Side-chain swaps in a minibinder against an Aquitalea MerR family regulator

The target is a MerR family transcriptional regulator from Aquitalea.

Target sequence: MRIGELADQMGMTRDAIRFYERIGLIKPERGPEGSHGYRRYDGSAVRRLGLIRKAKALGFSLGEIQELLDAWANHSFRPEQKRAVIADKIGVIERKILELQELSSELKLALAGIRDECQ

Starting binder: HHHHEEEEERRRRIEALIRLLEFLIERLERMLEELDREEARAYESGRSPEELFDRLEEIMEDIKEARDLAEAIQRLVEAVREAMEEMEEQ

The predicted pose of the binder on its target:
Amino acid sequence: MRIGELADQMGMTRDAIRFYERIGLIKPERGPEGSHGYRRYDGSAVRRLGLIRKAKALGFSLGEIQELLDAWANHSFRPEQKRAVIADKIGVIERKILELQELSSELKLALAGIRDECQ
Amino acid sequence: HHHHEEEEERRRRIEALIRLLEFLIERLERMLEELDREEARAYESGRSPEELFDRLEEIMEDIKEARDLAEAIQRLVEAVREAMEEMEEQ
């Protein structure tokens, strides 16, 4: 399909698609004939744009997305970076839970202190 | 006698809200434990990029739900604190 059809299908601007192509996250159809006029894209480009969209929504940077896709293509997947992104978000929740537990304990003690003052 | 009964009823309401707070925090803790397990499973070897991102997307949805619950609990903490301050004021 041409870039306009791809942009419409993905709900992206043509500039965004050209940017992803420029940085190597997607590729048009290969071969000398594929470079003879209008750039064309296939189902691989659709799948890669879908992955890019999901990864951006997950908070991955474009550099992290490129590393993920390169590692997959080379069969050299390493989970440490991917784990760090999600683990950081889970860690924020863990720290918030500890804060809420402390606040809950303070409320219980404050209520108990009000009872003691009535003695 | 009516004043004593009203004060005791307000105290019971505050205690019930604190128990609700504790229950919600326990629920949030269980959500966090499940998130840790889901994350560990998502990184198992042999997954395609599509499978990995599908699992991570599910995890991020659960993270959003946990964050929303944490915000609701924070609002409950504030409401309980205000109710206790009103009880101390005459």

All structures and binding changes here are computational predictions, not experimental observations.

Round 1 changes binder leucine 21 to lysine in the first helix, and leucine 56 to lysine and isoleucine 63 to phenylalanine in the second. Leu21 rests against target Ser104, Leu56 grazes target Ile86, and Ile63 brushes target Ile86, Lys89 and Ile93. The combination is predicted to be very harmful, and no reliable pose emerges. Added charge or bulk near nonpolar surface could be responsible. The starting design remains the current lead.

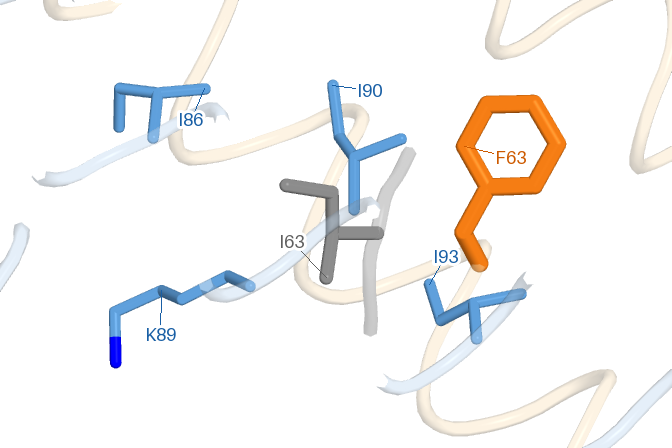
Isoleucine 63 to phenylalanine near target Ile86, Lys89, Ile90 and Ile93, with the old side chain gray, the new one orange and target residues blue. Dashes in these pictures mark polar contacts in a single prediction; the description keeps to bonds found in a majority of the models.

Round 2 swaps glutamate 15 to lysine in the first helix. Glu15 lies against target Leu111 and forms a salt bridge with target Arg115. The swap is predicted to be harmless, though it brings no gain and is not kept. Lysine still touches Leu111 but puts a positive charge near Arg115, suggesting that the bridge contributes little.

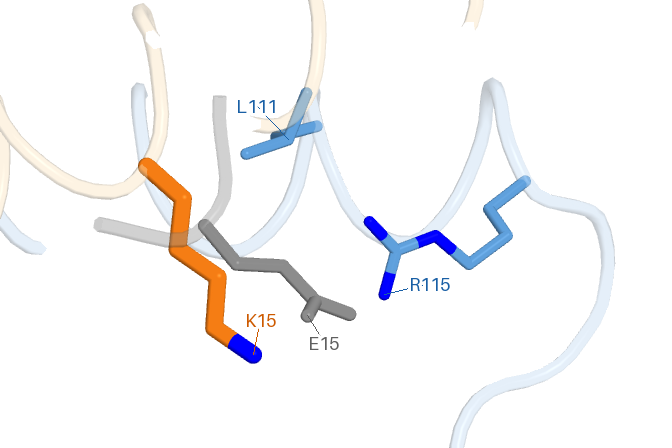
Glutamate 15 to lysine, with target Leu111 and Arg115.

In round 3, isoleucine 14 to methionine in the first helix accompanies aspartate 54 to glutamate in the second. Ile14 contacts target Leu111, while Asp54 has no steady partner. The variant is predicted to bind much more weakly and is dropped. It has no dependable pose, and the contacts do not explain the loss.

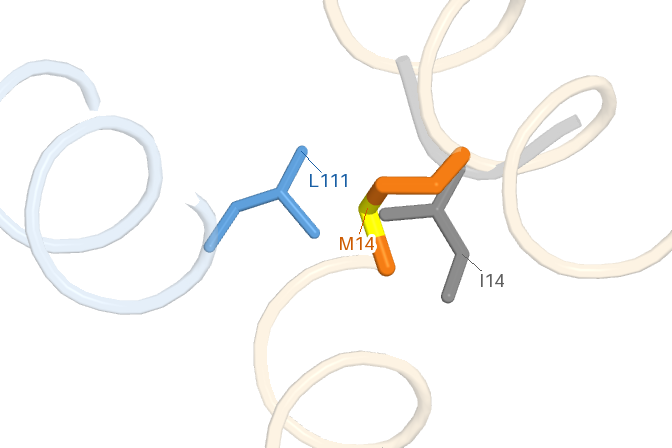
Isoleucine 14 to methionine beside target Leu111.

Round 4 pairs glutamate 15 to methionine with aspartate 54 to glutamate, again altering the partner of target Leu111 and Arg115. The pair is predicted to be very harmful, leaving the pose uncertain and the lead unchanged. Since position 15 tolerates lysine, suspicion falls on Glu54, though it is not tested alone.

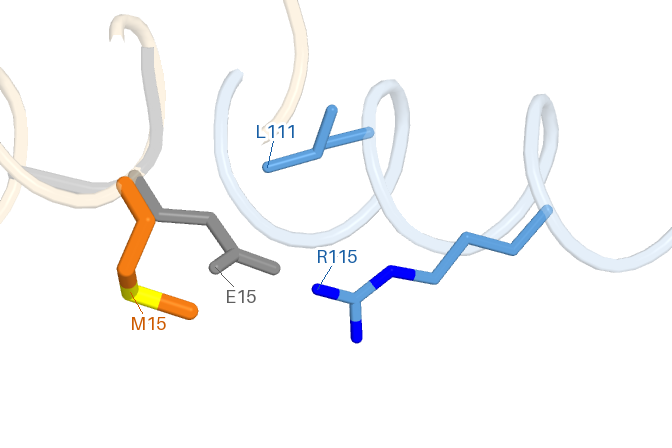
Glutamate 15 to methionine, with target Leu111 and Arg115.

Round 5 takes alanine 70 to arginine, where the second helix lightly touches target Lys96 and Leu100. Predicted binding is far weaker, and the swap is discarded. No convincing pose forms, perhaps because a long, positive side chain crowds the site and repels Lys96.

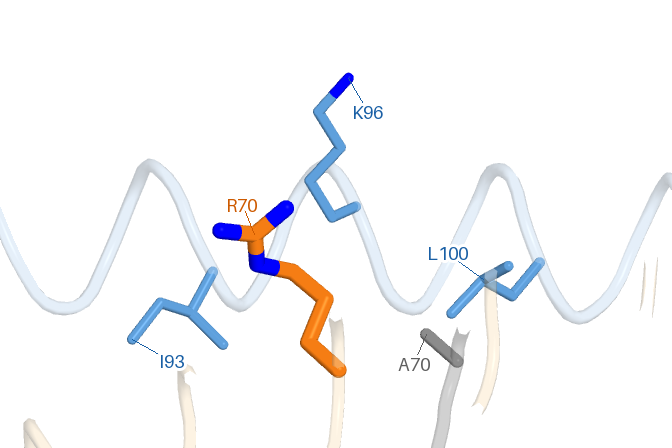
Alanine 70 to arginine near target Ile93, Lys96 and Leu100.

Round 6 combines glutamate 22 to glutamine and leucine 32 to lysine in the first helix with arginine 81 to glutamate in the second. Glu22 bridges to target Lys108, Leu32 nestles among target Ile90, Ile93, Glu94 and Ile97, and Arg81 skims target Leu103 and Leu107. The set is predicted to be harmful and is rejected. Its pose is unresolved, but losing a salt bridge and placing charge among isoleucines are both plausible costs.

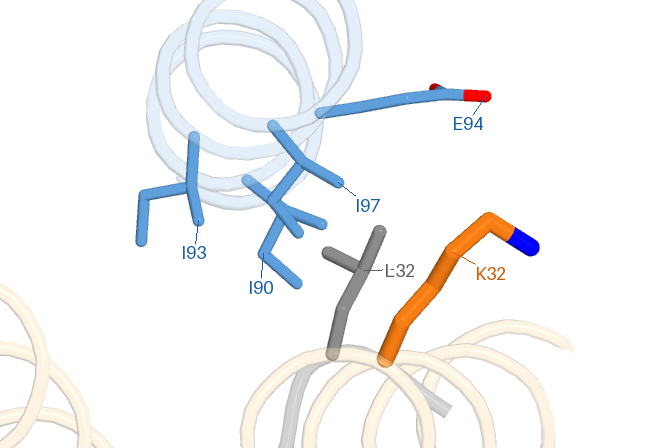
Leucine 32 to lysine among target Ile90, Ile93, Glu94 and Ile97.

Round 7 swaps tyrosine 43 to phenylalanine in the loop between the helices. Tyr43 lies against target Lys82 and Arg83 and hydrogen bonds to the Lys82 backbone. This swap is predicted to be helpful, and the variant becomes the current lead. The hydrogen bond goes, but the ring now also reaches target Pro79 and Ile86, and binder Glu39 gains a salt bridge to Arg83. Some first-helix contacts fade. Without its hydroxyl, the ring probably settles better onto nonpolar surface.

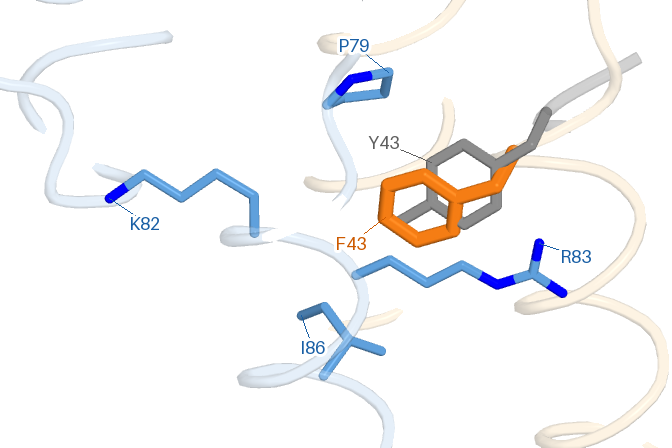
Tyrosine 43 to phenylalanine, with target Pro79, Lys82, Arg83 and Ile86.

Round 8 changes glutamate 39 to tryptophan in the first helix, plus glycine 46 to methionine and serine 48 to leucine in the loop. Glu39 meets target Arg83 and Ile90, Gly46 has no lasting contact, and Ser48 touches target Trp72. The variant is predicted to bind much more weakly and is set aside. With no trustworthy pose, either the lost Arg83 bridge or a strained loop could be the cause.

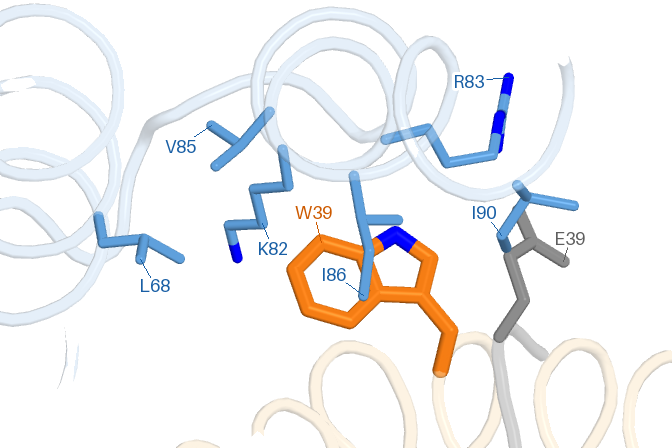
Glutamate 39 to tryptophan near target Lys82, Arg83, Ile86 and Ile90.

Round 9 tries phenylalanine 43 to tyrosine with arginine 81 to glutamate. Phe43 covers target Pro79, Lys82, Arg83 and Ile86, while Arg81 grazes target Leu103 and Leu107. Together they are predicted to be harmful, so the lead stands. The pose shifts and Glu81 meets target Ile114. Tyrosine regains its hydrogen bond and reaches target Trp72 but leaves Ile86, consistent with packing mattering more than that bond.

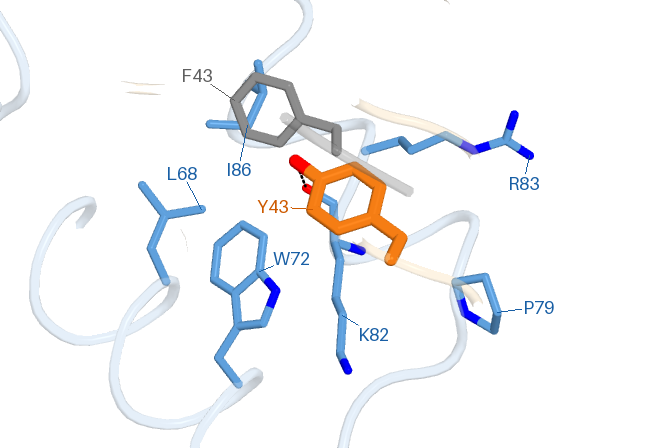
Phenylalanine 43 to tyrosine near target Trp72, Pro79, Lys82, Arg83 and Ile86.

Round 10 swaps leucine 56 to phenylalanine. In the current lead, this second-helix leucine contacts target Leu58, Phe60 and Ile86. The variant is predicted to bind more weakly and is not kept. The ring holds Ile86 but trades Leu58 and Phe60 for target Leu68 and Lys82, and binder Pro49 loses target Trp72. The larger side chain may fit this space poorly.

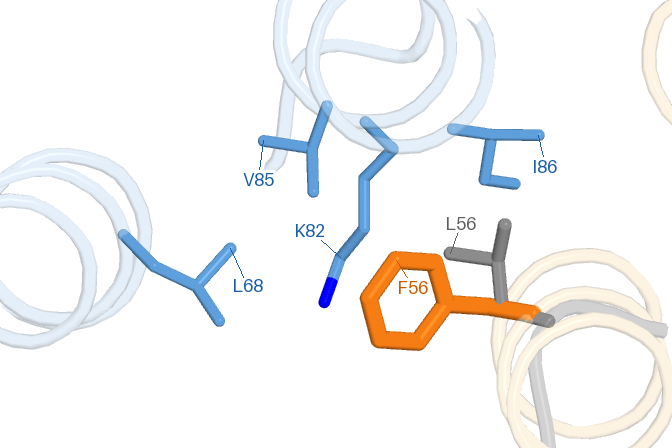
Leucine 56 to phenylalanine, with target Leu68, Lys82, Val85 and Ile86.

Round 11 joins glutamate 15 to glutamine, beside target Leu111, with leucine 56 to alanine, beside target Leu58, Phe60 and Ile86. The pair is predicted to be harmful and is dropped. Gln15 keeps its contact, whereas Ala56 only just reaches Ile86. Lost packing at 56 is the likelier cause, suggesting that leucine is about the size this site needs.

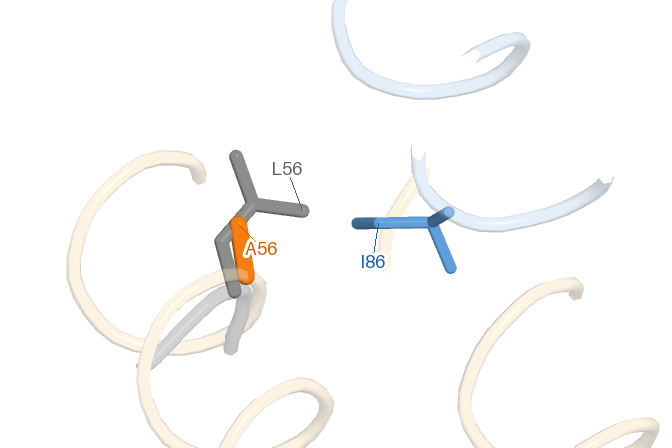
Leucine 56 to alanine beside target Ile86.

Round 12 alters the second helix with phenylalanine 53 to tyrosine, aspartate 54 to glutamate and isoleucine 63 to valine. Phe53 sits among target Leu51, Lys54, Ala55, Leu58 and Phe60. Asp54 now bridges to target Lys54, and Ile63 contacts target Lys89, Ile90 and Ile93. Much weaker binding is predicted, with no settled pose, and the lead stays. A buried hydroxyl or reduced packing could contribute, and Glu54 again appears in a large loss.

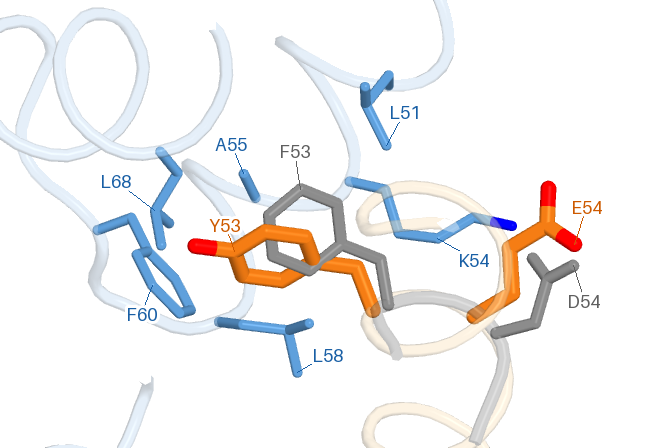
Phenylalanine 53 to tyrosine and aspartate 54 to glutamate near target Leu51, Lys54, Leu58 and Phe60.

Round 13 brings glutamate 61 to aspartate and glutamine 74 to phenylalanine, both in the second helix. Glu61 has no steady partner, while Gln74 hydrogen bonds to target Lys96 and touches target Leu100. The variant is predicted to bind more tightly and becomes the current lead. Asp61 forms a salt bridge with target Lys54, and Phe74 spreads over target Lys96, Glu99, Leu100 and Leu103. Either the new charge pair or the broader nonpolar cover could explain the gain.

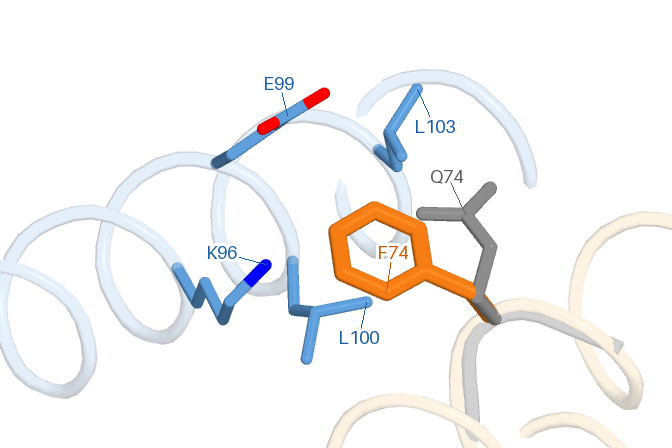
Glutamine 74 to phenylalanine, with target Lys96, Glu99, Leu100 and Leu103.

Round 14 makes the first-helix swaps arginine 11 to aspartate and leucine 28 to serine. Arg11 hydrogen bonds to the backbone of target Leu111 and lies against the like-charged target Arg115, while Leu28 contacts target Ile97. The pair is predicted to be very harmful and is discarded. No reliable pose remains. Aspartate might complement Arg115, but shortening both side chains probably sacrifices too much contact.

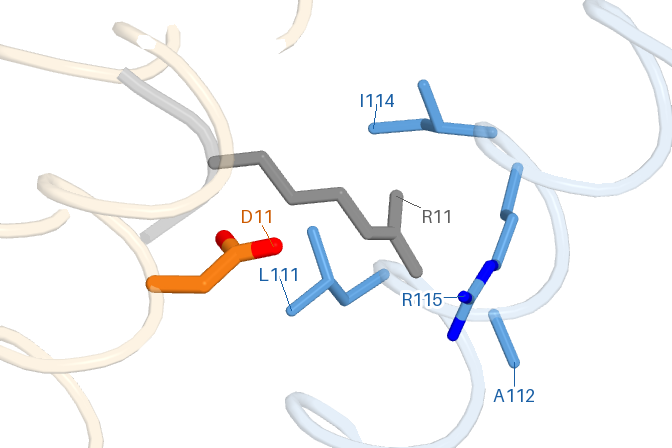
Arginine 11 to aspartate near target Leu111, Ala112, Ile114 and Arg115.

Round 15 changes isoleucine 18 to glutamine in the first helix and isoleucine 63 to alanine in the second. Ile18 rests on target Leu107 and Lys108, and Ile63 on target Leu58 and Ile90. The variant is predicted to bind far more weakly, so neither swap is kept. In a different pose, Gln18 meets target Leu111, Ile114 and Arg115, hydrogen bonding to the Ile114 backbone, while Ala63 retains only Leu58. The isoleucines may help hold the helices in register.

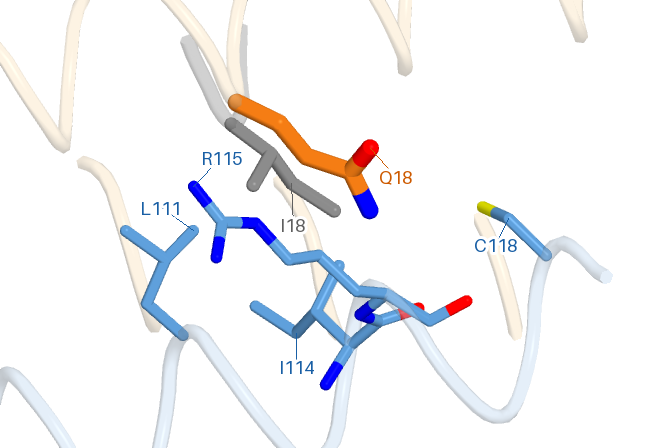
Isoleucine 18 to glutamine, with target Leu111, Ile114, Arg115 and Cys118.

Round 16 tries leucine 21 to isoleucine, glutamate 22 to methionine and leucine 28 to methionine. These first-helix residues contact target Ser104, Lys108 and Ile97, respectively. The set is predicted to be very harmful and is rejected. Met28 still meets Ile97, but Ile21 and Met22 only skim the target, and the Lys108 salt bridge is gone. Looser packing and the lost charge pair are likely contributors.

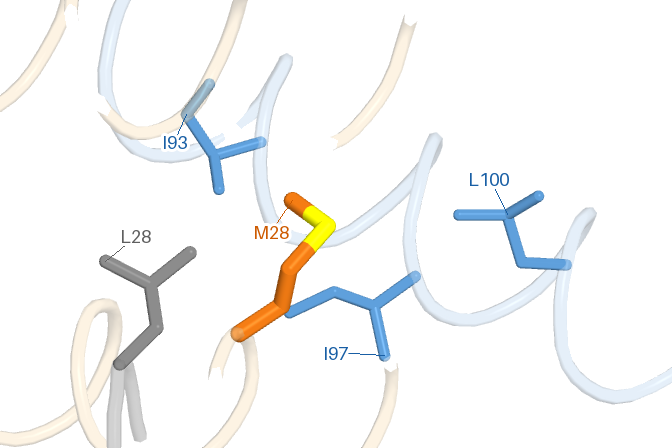
Leucine 28 to methionine near target Ile93, Ile97 and Leu100.

Round 17 combines isoleucine 18 to valine, glutamate 39 to arginine and, near the end of the second helix, glutamate 88 to aspartate. Ile18 contacts target Leu107 and Lys108, Glu39 bridges to target Arg83, and Glu88 touches target Ile114. Predicted binding falls sharply, the pose is uncertain, and the lead is unchanged. Arg39 would likely repel Arg83, though the shorter side chains may also matter.

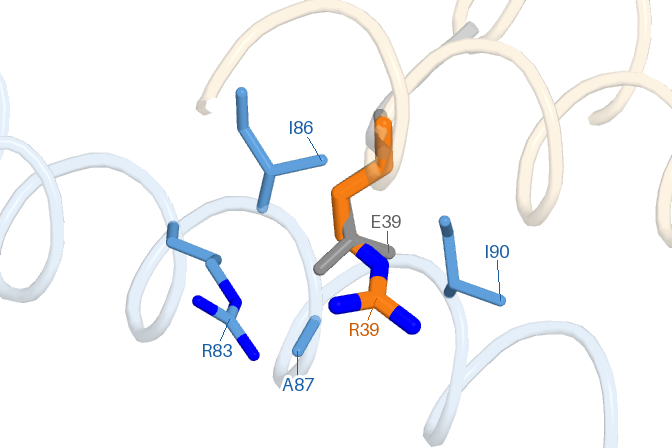
Glutamate 39 to arginine near target Arg83, Ile86, Ala87 and Ile90.

Round 18 swaps phenylalanine 43 to leucine, phenylalanine 53 to leucine and arginine 81 to histidine. Phe43 covers target Lys82, Arg83 and Ile86, Phe53 now contacts target Arg47, Arg48, Leu51 and Leu69, and Arg81 brushes target Leu103 and Leu107. The trio is predicted to be very harmful and is dropped. No clear pose emerges. Losing the ring at 43 is one possible cause, but nothing isolates it.

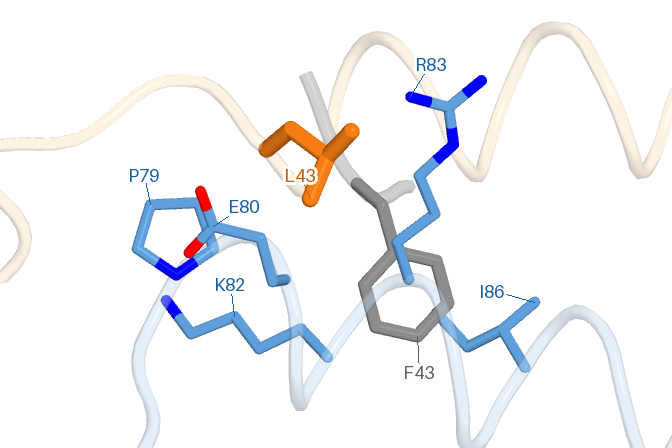
Phenylalanine 43 to leucine, with target Pro79, Lys82, Arg83 and Ile86.

Round 19 changes histidine 4 to glutamine in the first helix, and phenylalanine 53 to leucine and methionine 60 to phenylalanine in the second. His4 has no steady contact, Phe53 meets target Arg47, Arg48, Leu51 and Leu69, and Met60 lies among target Leu51, Ala55, Leu58 and Phe60. The variant is predicted to bind more tightly and becomes the current lead. Gln4 remains unengaged, and Leu53 touches target Arg47, Leu51 and Trp72. The binder's new Phe60 keeps methionine's partners and adds target Lys54 and Leu68. It may fill this nonpolar patch better, though the swaps' separate effects are unknown.

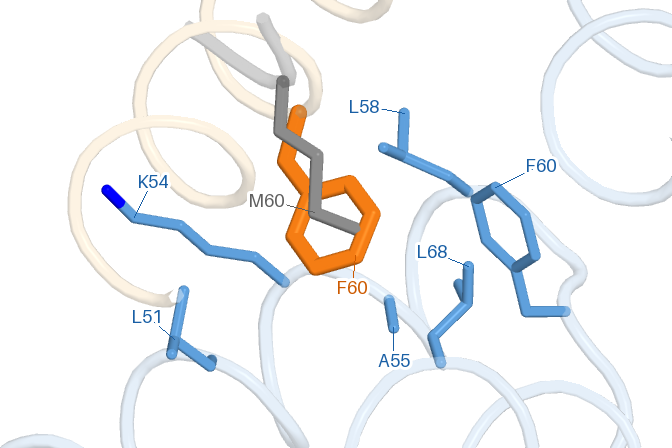
Methionine 60 to phenylalanine among target Leu51, Lys54, Ala55, Leu58, Phe60 and Leu68.

This variant is the best overall and is predicted to bind far more tightly than the start, with a confidently modelled interface. It carries Gln4, Phe43, Leu53, Phe60, Asp61 and Phe74.

Final binder: HHHQEEEEERRRRIEALIRLLEFLIERLERMLEELDREEARAFESGRSPEELLDRLEEIFDDIKEARDLAEAIFRLVEAVREAMEEMEEQ

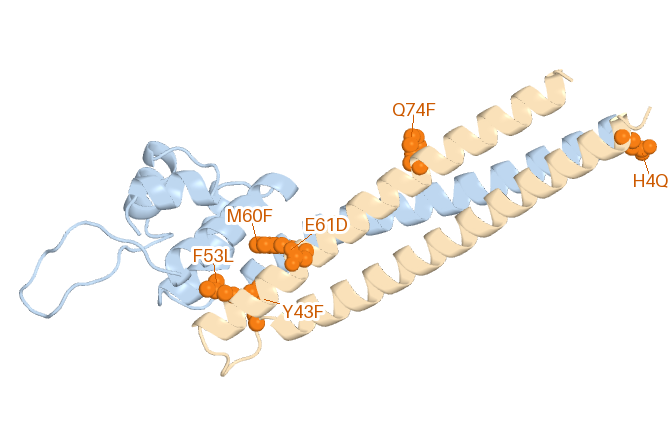
The final complex, with the target pale blue, the binder pale orange and side chains that differ from the start as orange spheres.

The predictions favor nonpolar side chains along the target helix running from Ile86 to Ile114, supplied by binder residues such as Ile18, Leu28, Leu32 and Phe74. The best single-swap evidence supports phenylalanine over tyrosine at binder position 43, against target Pro79, Lys82, Arg83 and Ile86, along with leucine at 56 and a small residue at 70. Grouped swaps support Leu53 and Phe60 on the binder, facing the patch around target Leu51 and Leu58.

Acidic side chains appear to suit the target's basic residues, with binder Glu22 facing Lys108, Glu39 facing Arg83, and Asp54, Glu57 and Asp61 facing Arg47 or Lys54. The charge at binder position 15 seems dispensable. The predictions disfavor arginine at 70 and a bulky ring at 56. With less certainty, since these swaps come in groups, they also argue against glutamate at 54, removing the acids at 22 and 39, and making the nonpolar contacts at 18, 28, 32 or 63 smaller or more polar.